# Minibinder design review: a Rhodobacterales XRE-family regulator

The target is a transcriptional regulator with an XRE-family HTH domain, from Rhodobacterales.

Target sequence: MNSIGERIEEVRSKSSLSQEAFAGTLGISRNSYFKYIRGHRAIPSDVFSAILEKYGTDPAWLHEGDEGLTNRTTSLLDEMKQILHAVDNRAEERGLAIDFDKRWLIACRICVERVMAAKQSEDIPEVAVAEIDNWLEVAQ

Starting binder: SWRERGEELREALEREPSAEALLEFAEFLSEMARDIEESGDASPEDVALLREYTDVFLEGLVRFVQ

Predicted complex (target, then binder):
Amino acid sequence: MNSIGERIEEVRSKSSLSQEAFAGTLGISRNSYFKYIRGHRAIPSDVFSAILEKYGTDPAWLHEGDEGLTNRTTSLLDEMKQILHAVDNRAEERGLAIDFDKRWLIACRICVERVMAAKQSEDIPEVAVAEIDNWLEVAQ
Amino acid sequence: SWRERGEELREALEREPSAEALLEFAEFLSEMARDIEESGDASPEDVALLREYTDVFLEGLVRFVQ
């Protein structure tokens, strides 16, 4: 995983500009640019924004690297796995024999509800056992 | 290609969002995300495609649970 300074240097390299010229397009001196890319000084938000605007850089990539490009997708898939595990564990604890298709449906329903709630709220609680129990009751 | 596989999976979900179709799509998304992360030179086109197919997958999930 490369640093944000290394990613900024990649942007400059692809633009074929010297460090001085590139820094100039961002409204900063070469010395300041050098300190930013080496991590000796935190990159100001206006410099970050200038890179995005002038070079069309993906903000998630610049900030987080390749993981920032995929994070939405991988977080969704990881959450679905966690919810399915919780459903499986609760069914086992209660001695319920529910086939995979129904357990998968329950996990998907919980996941969809949480995705929709996240669009409407900043505070999404952990999946409650009672929520899982309600769906397990319906599946029987 | 990613687009060819993604379109086949989209068509399967459009016909019927089954548990099997969604699981296959989830595996596809996982493979694509891994490829983007490991390549070190992910194209903007592939990233946009991943984001597009994540939306397709979410739409399929919504239909599946209804």
């Amino acid at each position: 995983m490369n640093s944000i300074g290394e990613r900024i240097e990649e942007v400059r390299s692809k633009s074929s500009l010297s460090q001085e010229a590139f820094a100039g397009t961002l409204g900063i001196s070469r010395n300041s640019y050098f300190k930013y890319i080496r991590g000796h000084r935190a990159i100001p938000s206006d410099v970050f924004s200038a890179i995005l605007e002038k070079y069309g850089t993906d903000p998630a990539w610049l900030h987080e690297g390749d993981e920032g490009l995929t994070n939405r997708t991988t977080s969704l898939l990881d959450e679905m796995k966690q919810i399915l595990h919780a459903v499986d564990n609760r069914a086992e604890e209660r001695g319920l024999a529910i086939d995979f298709d129904k357990r998968w449906l329950i996990a998907c329903r919980i996941c969809v509800e949480r995705v929709m709630a996240a669009k409407q709220s900043e505070d999404i609680p952990e999946v409650a056992v009672a929520e899982i129990d309600n769906w397990l009751e319906v599946a029987q | 290609s990613w687009r060819e596989r993604g379109e086949e999976l989209r068509e399967a979900l459009e016909r019927e969002p089954s548990a099997e179709a969604l699981l296959e799509f989830a595996e596809f998304l996982s493979e694509m995300a891994r490829d983007i992360e490991e390549s070190g030179d992910a194209s903007p086109e592939d990233v946009a495609l991943l984001r597009e197919y994540t939306d397709v997958f979410l739409e399929g999930l919504v239909r599946f649970v209804q």

All structures and effects on binding here are computational predictions, not measurements.

## L23H, A26F, A33M and E59L

Together, L23H, A26F, A33M and E59L appear to improve predicted binding over the starting design. On binder helix 2, A26 only grazes target L77, whereas phenylalanine reaches target L77, M80, K81 and W104. M33 adds target T73 and L77 to alanine's contact with T70, and H23 stays against target F100 and W104. On helix 3, L59 meets target Y55 and G56, where glutamate has no regular partner.

The larger side chains plausibly bury more nonpolar surface, but the pose also shifts, and no single mutation can take the credit. All four carry forward in the running best.

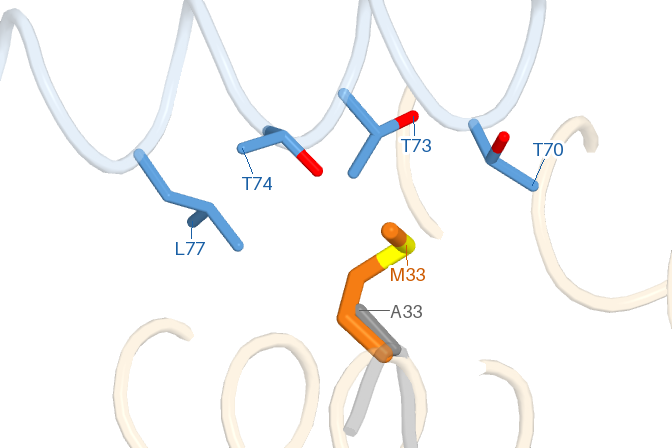
A33M by target T70, T73, T74 and L77, with the old binder laid onto the new pose; the old side chain is gray, the new one orange and the target residues blue. These views use one predicted model apiece and draw its polar contacts as dashes; some don't hold up in repeat predictions, and the text doesn't count them.

## I36L, R51L, L61M and V65K

With I36L, R51L, L61M and V65K, the candidate is predicted to bind far less strongly than the running best. It cannot be placed reliably, so only the old contacts offer clues. R51L removes the charge that pairs with target E10, while V65K puts a positive charge where valine touches target C108 and R109. Either could contribute.

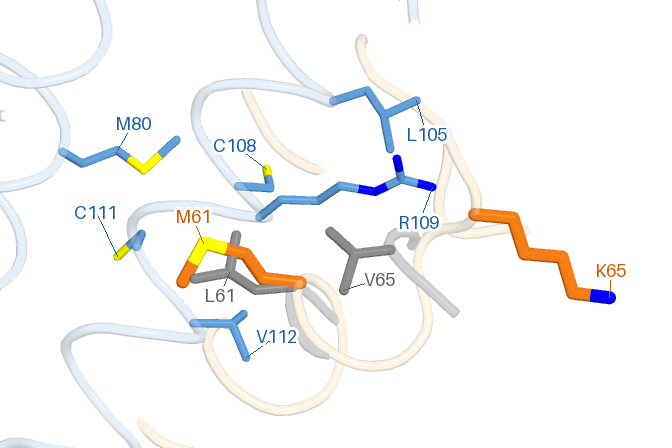
V65K and L61M, laid onto the earlier pose, near target M80, L105, C108, R109 and V112.

## L59V

The L59V candidate looks like a worse binder than the running best in the prediction. Leucine reaches from helix 3 to target Y55 and G56, but valine makes no lasting contact, probably because it is too short. A new salt bridge from binder D55 to target R72 does not compensate.

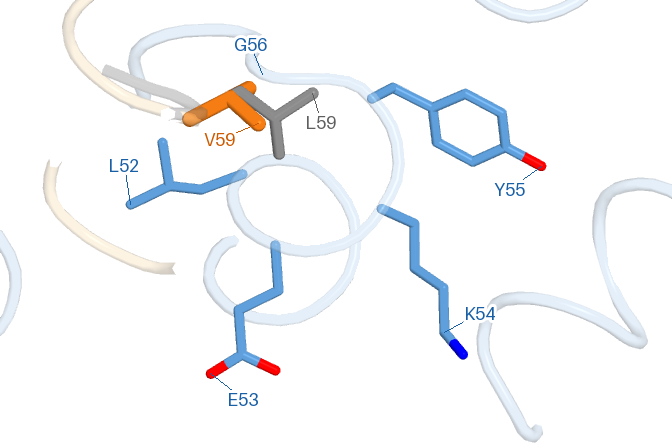
L59V beside target L52 through G56.

## F64W

Here the mutation is F64W, and computed binding is diminished. Near the end of helix 3, phenylalanine lies against target W104, L105 and C108; tryptophan keeps only L105. Binder A19 also trades its packing against target F100 and W104 for a backbone hydrogen bond to W104, suggesting that the larger ring unsettles the whole patch.

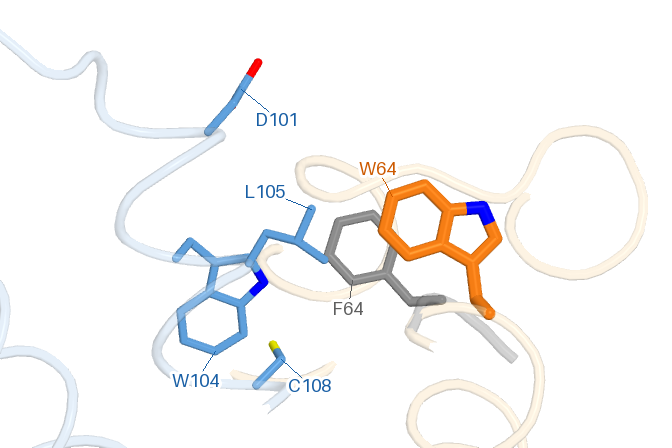
F64W with target D101, W104, L105 and C108.

## H23W

For H23W, predicted binding is impaired. Both side chains reach from helix 2 to target F100 and W104, so the difference seems indirect. Binder A19 again loses its packing against that pair, perhaps displaced by the bulky indole, although binder F57 and L61 gain target M80.

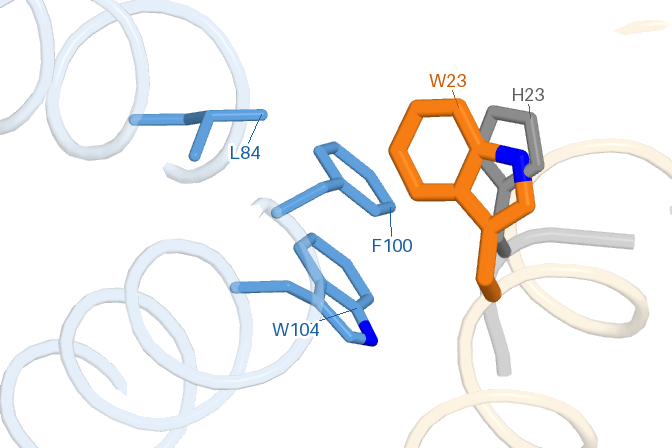
H23W near target L84, F100 and W104.

## E20K, L29D, R51L and L58R

E20K, L29D, R51L and L58R together appear to impair predicted binding severely. The pose shifts. Binder D29 puts a carboxylate against nonpolar target L77, L51 gives up the salt bridge to target E10, and R58 retains only target L76. Binder position 20 stays marginal. Burying a charge and losing an ion pair are both plausible costs, but they cannot be separated.

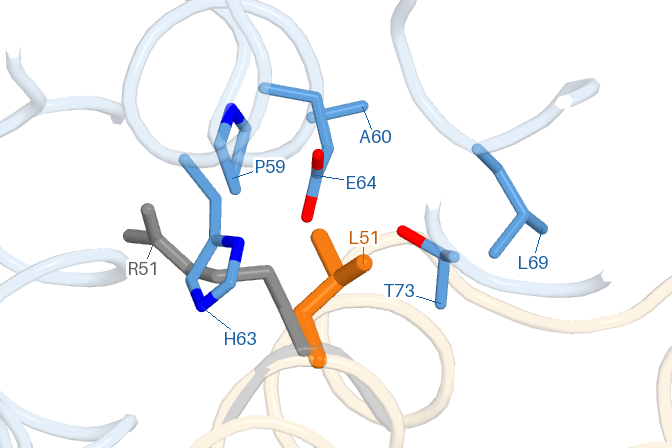
R51L near target H63, L69 and T73, with the old binder laid onto the new pose.

## L22I

The L22I candidate is expected to bind about as strongly as the running best. Isoleucine on helix 2 keeps leucine's contact with target W104 and adds C108. The extra contact brings no evident benefit, and the binder keeps L22.

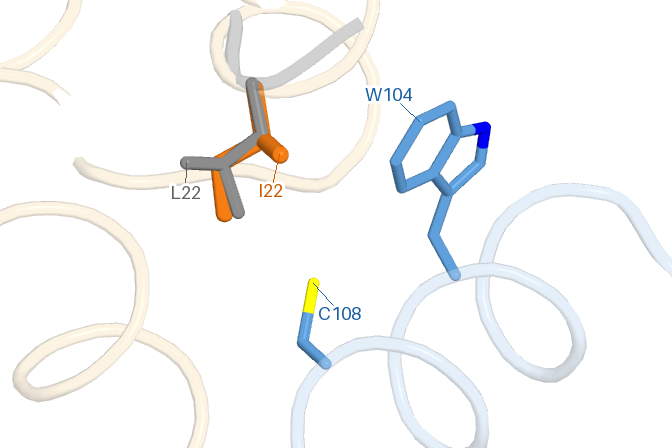
L22I beside target W104 and C108.

## V47M, L50H, D55N and V65D

As modelled, the candidate with V47M, L50H, D55N and V65D looks like a much worse binder. The pose moves and helix 3 loosens its hold: M47 leaves target L69, H50 leaves target T70 and T73, and N55 leaves target G56. Binder D65 touches target V112 instead of C108 and R109. Making packing residues polar at 50 and 65 may be part of the cost.

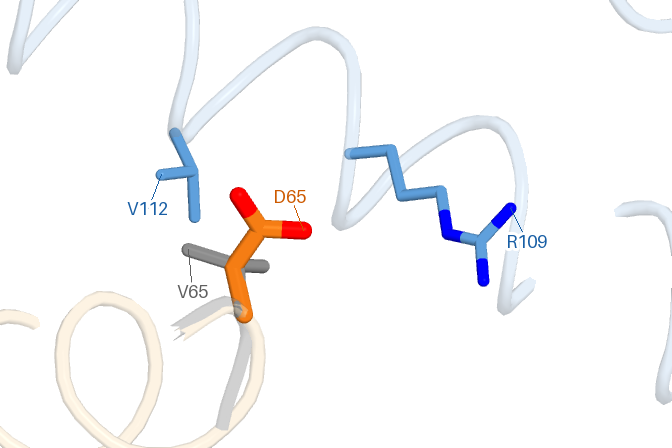
V65D near target R109 and V112, with the old binder laid onto the new pose.

## R51H, D55Y, L59F and L61I

Here R51H, D55Y, L59F and L61I are combined on helix 3, and predicted binding is diminished. Binder H51 touches target D58 and L69 but lacks arginine's salt bridge to E10, and F59 loses target Y55 and G56. These losses may outweigh the new hydrogen bond from binder Y55 to target R72 and the reach of I61 to target M80.

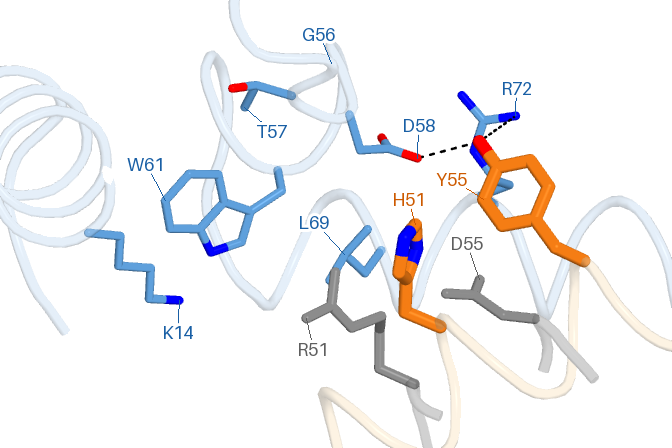
R51H and D55Y among target K14, G56, D58, W61, L69 and R72.

## L50Y

With L50Y, computed binding is impaired. Leucine on helix 3 rests against target T70 and T73, while tyrosine meets L77 instead. Binder M33 also loses contact with target T73, and binder T54 loses its hydrogen bond to it. The ring seems too large for leucine's place.

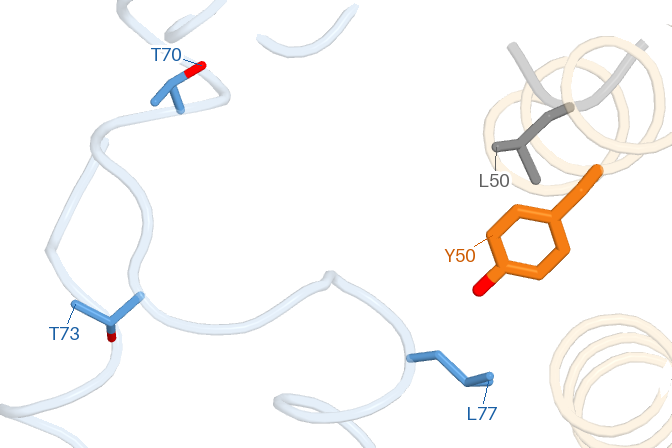
L50Y with target T70, T73 and L77.

## L58R

L58R alone appears to improve predicted binding. In helix 3, leucine touches target G56, D58, L76 and V115 but offers the acidic D58 no polar partner. Arginine forms a salt bridge with target D58 and a hydrogen bond to the G56 backbone, while lying against L52 and V115. A long side chain with a charged tip evidently suits this mixed surface.

L58R joins the running best. Its earlier poor showing probably reflects the mutations accompanying it.

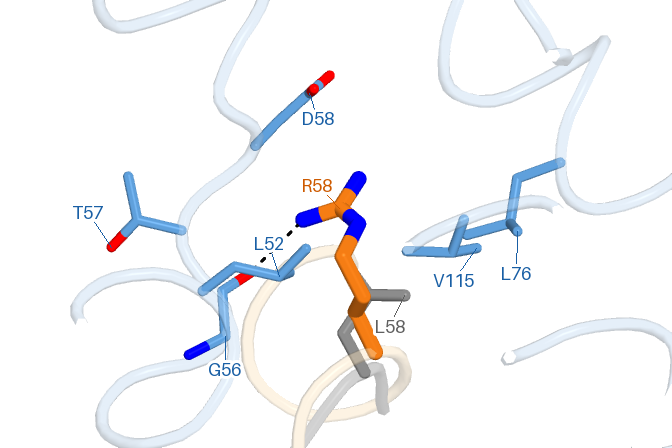
L58R among target L52, G56, D58, L76 and V115.

## L59F

The L59F candidate is predicted to bind less strongly than the new running best. Phenylalanine keeps target Y55 and G56 and adds K54, but neighbouring binder R58 loses target V115. The ring may gain its contact at the expense of the arginine's fit.

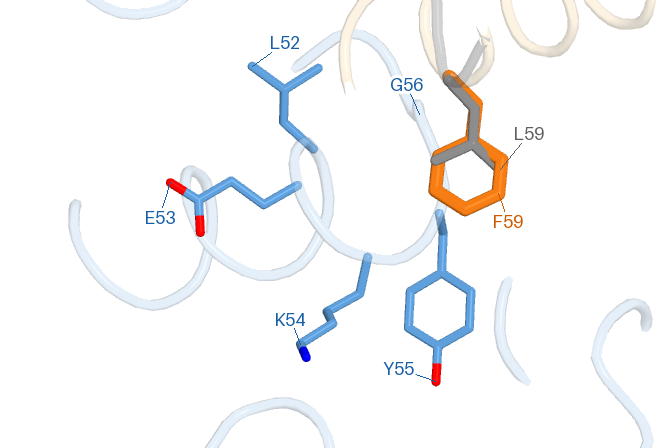
L59F beside target L52 through G56.

## L29F

In the prediction, the L29F candidate looks like a worse binder. The ring on helix 2 keeps target L77 and adds T73. However, binder T54 loses its packing against target T73, and binder D55 and R58 lose target G56 and L52 respectively. Added bulk on one helix may be nudging the other out of place.

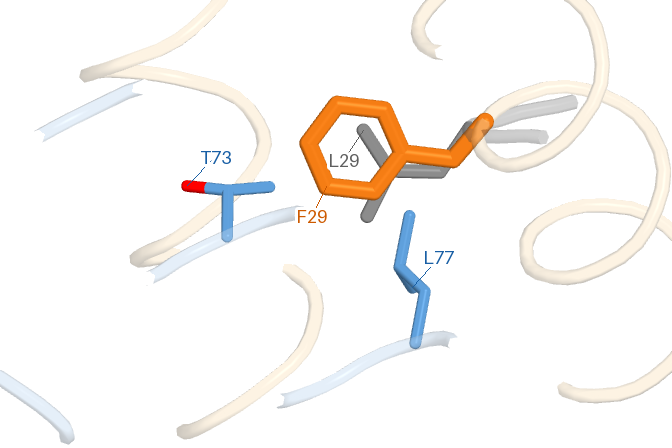
L29F with target T73 and L77.

## E20H, F57W, R58I and L61K

Here E20H, F57W, R58I and L61K come together, and modelled binding is greatly diminished. In a shifted pose, binder I58 meets target W104, abandoning arginine's polar bonds to G56 and D58. Binder K61 sits by nonpolar target L77 instead of C108, W57 only brushes target L76 and L77, and H20 has no stable partner. The lost ion pair and poorly placed lysine are likely contributors.

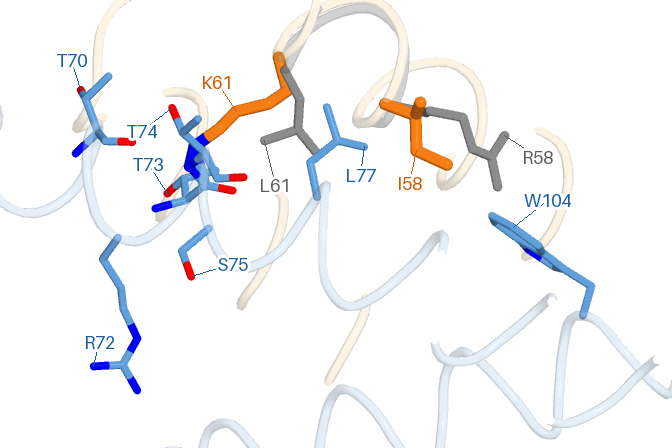
R58I and L61K near target T73, L77 and W104, with the old binder laid onto the new pose.

## F64Y

For F64Y, predicted binding is essentially unchanged. Tyrosine keeps target L105 and C108, gives up W104 and hydrogen-bonds to the D101 backbone. The exchange seems even, and the binder retains F64.

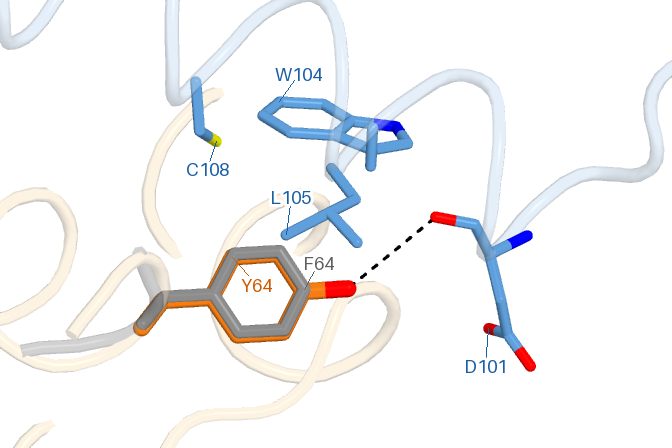
F64Y with target D101, W104, L105 and C108.

## D55Y

D55Y appears to impair predicted binding sharply. Aspartate on helix 3 sits against target loop residue G56, whereas tyrosine merely skims target Y55 and T57. Binder R58 also loses target V115. The loop may leave little room for a ring, though these modest changes do not fully explain so large a drop.

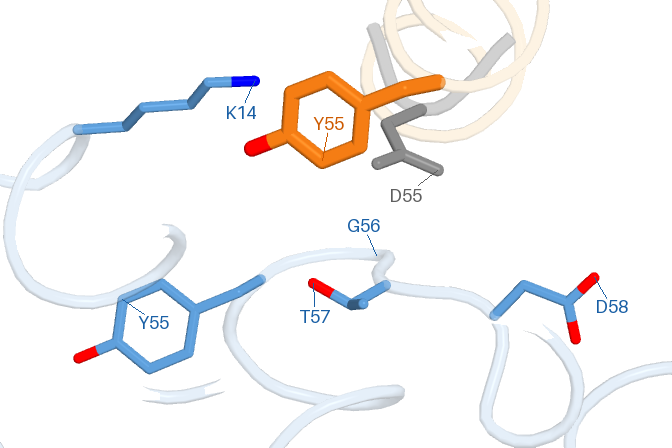
D55Y near target K14 and Y55 through D58.

## H23L, V47I, R58L and F64I

With H23L, V47I, R58L and F64I, the candidate is expected to bind far less strongly. Binder L58 touches only target L76, without arginine's salt bridge or hydrogen bond, and I64 keeps target L105 but loses W104 and C108. These are likelier causes than binder L23, which keeps histidine's partners, or I47, which gains firmer contact with target L69.

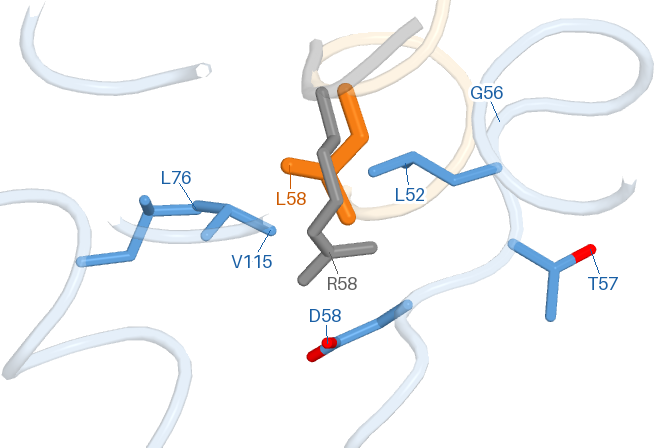
R58L among target L52, G56, D58, L76 and V115.

## M33T, L59A, V62E and F64W

The candidate with M33T, L59A, V62E and F64W looks like a far worse binder as computed. Binder T33 exchanges target L77 for T74, A59 falls short of target Y55 and G56, E62 moves from target E53 and V112 to M116, and W64 again keeps only target L105. F64W is already unfavorable alone, and the other losses plausibly add to it.

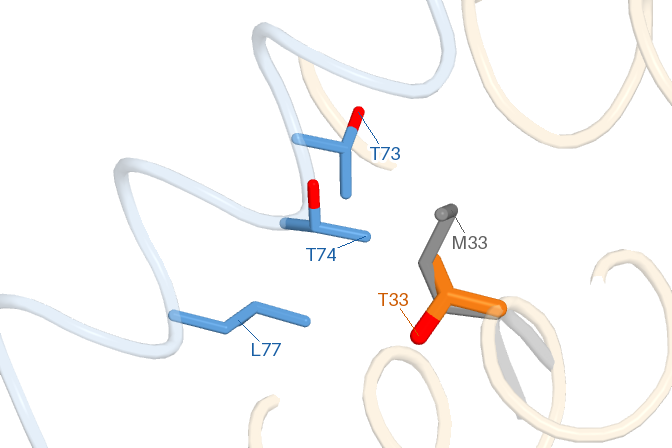
M33T near target T73, T74 and L77, with the old binder laid onto the new pose.

## S30M

With S30M, predicted binding is impaired. Methionine on helix 2 settles against target L77, which serine only grazes. Yet binder L50 loses target T70, T54 loses its hydrogen bond to target T73, and R58 loses its salt bridge to target D58. The local gain seems to cost more along helix 3.

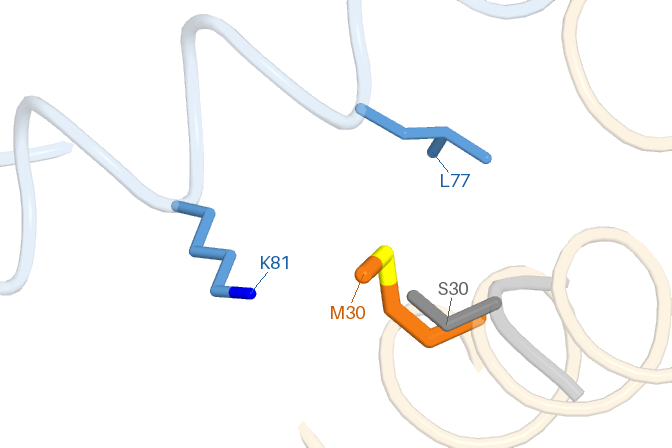
S30M beside target L77 and K81.

## The final design: L23H, A26F, A33M, L58R and E59L

The best design overall combines the first candidate's four mutations with L58R. It is predicted to bind far better than the start, and its interface is modelled with confidence.

Final binder: SWRERGEELREALEREPSAEALHEFFEFLSEMMRDIEESGDASPEDVALLREYTDVFRLGLVRFVQ

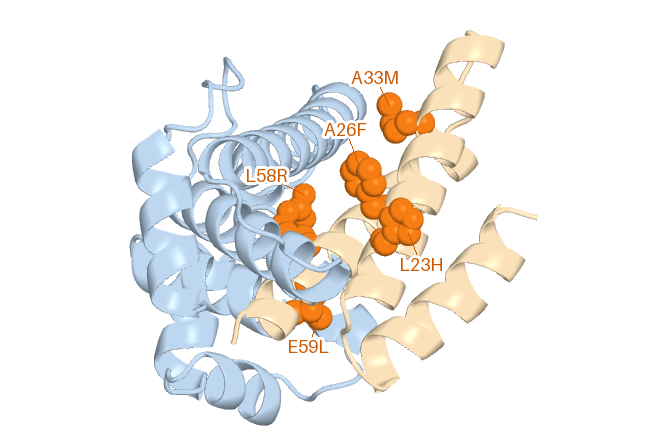
The whole final complex, with the target pale blue, the binder pale orange and side chains that differ from the start as orange spheres.

## What the target wants from a binder

The predictions favor a largely nonpolar face across binder helices 2 and 3, with a few well-placed polar groups. On helix 2, aromatic F26 spans target L77, M80, K81 and W104. Binder L29 and M33 also cover target L77, while A19, L22 and H23 gather around target W104. The mutations at 23, 26 and 33 are supported only as part of a group.

On helix 3, the clearest preference is arginine at 58, paired with target D58 and the G56 backbone. Leucine is favored over valine or phenylalanine at binder position 59, and over tyrosine at 50. Position 55 strongly prefers aspartate to tyrosine, and 64 accepts phenylalanine or tyrosine. The salt bridges from binder R51 to target E10 and D66, the hydrogen bond from T54 to target T73, and the nonpolar binder residues L61, V62 and V65 look worth keeping, though none is tested alone.

The predictions disfavor tryptophan at binder positions 23 and 64, and added bulk at 29 and 30, where new contacts come with losses elsewhere. Charges at 29, 61, 62 or 65 also warrant caution, although they appear only in combinations that fare poorly as a whole.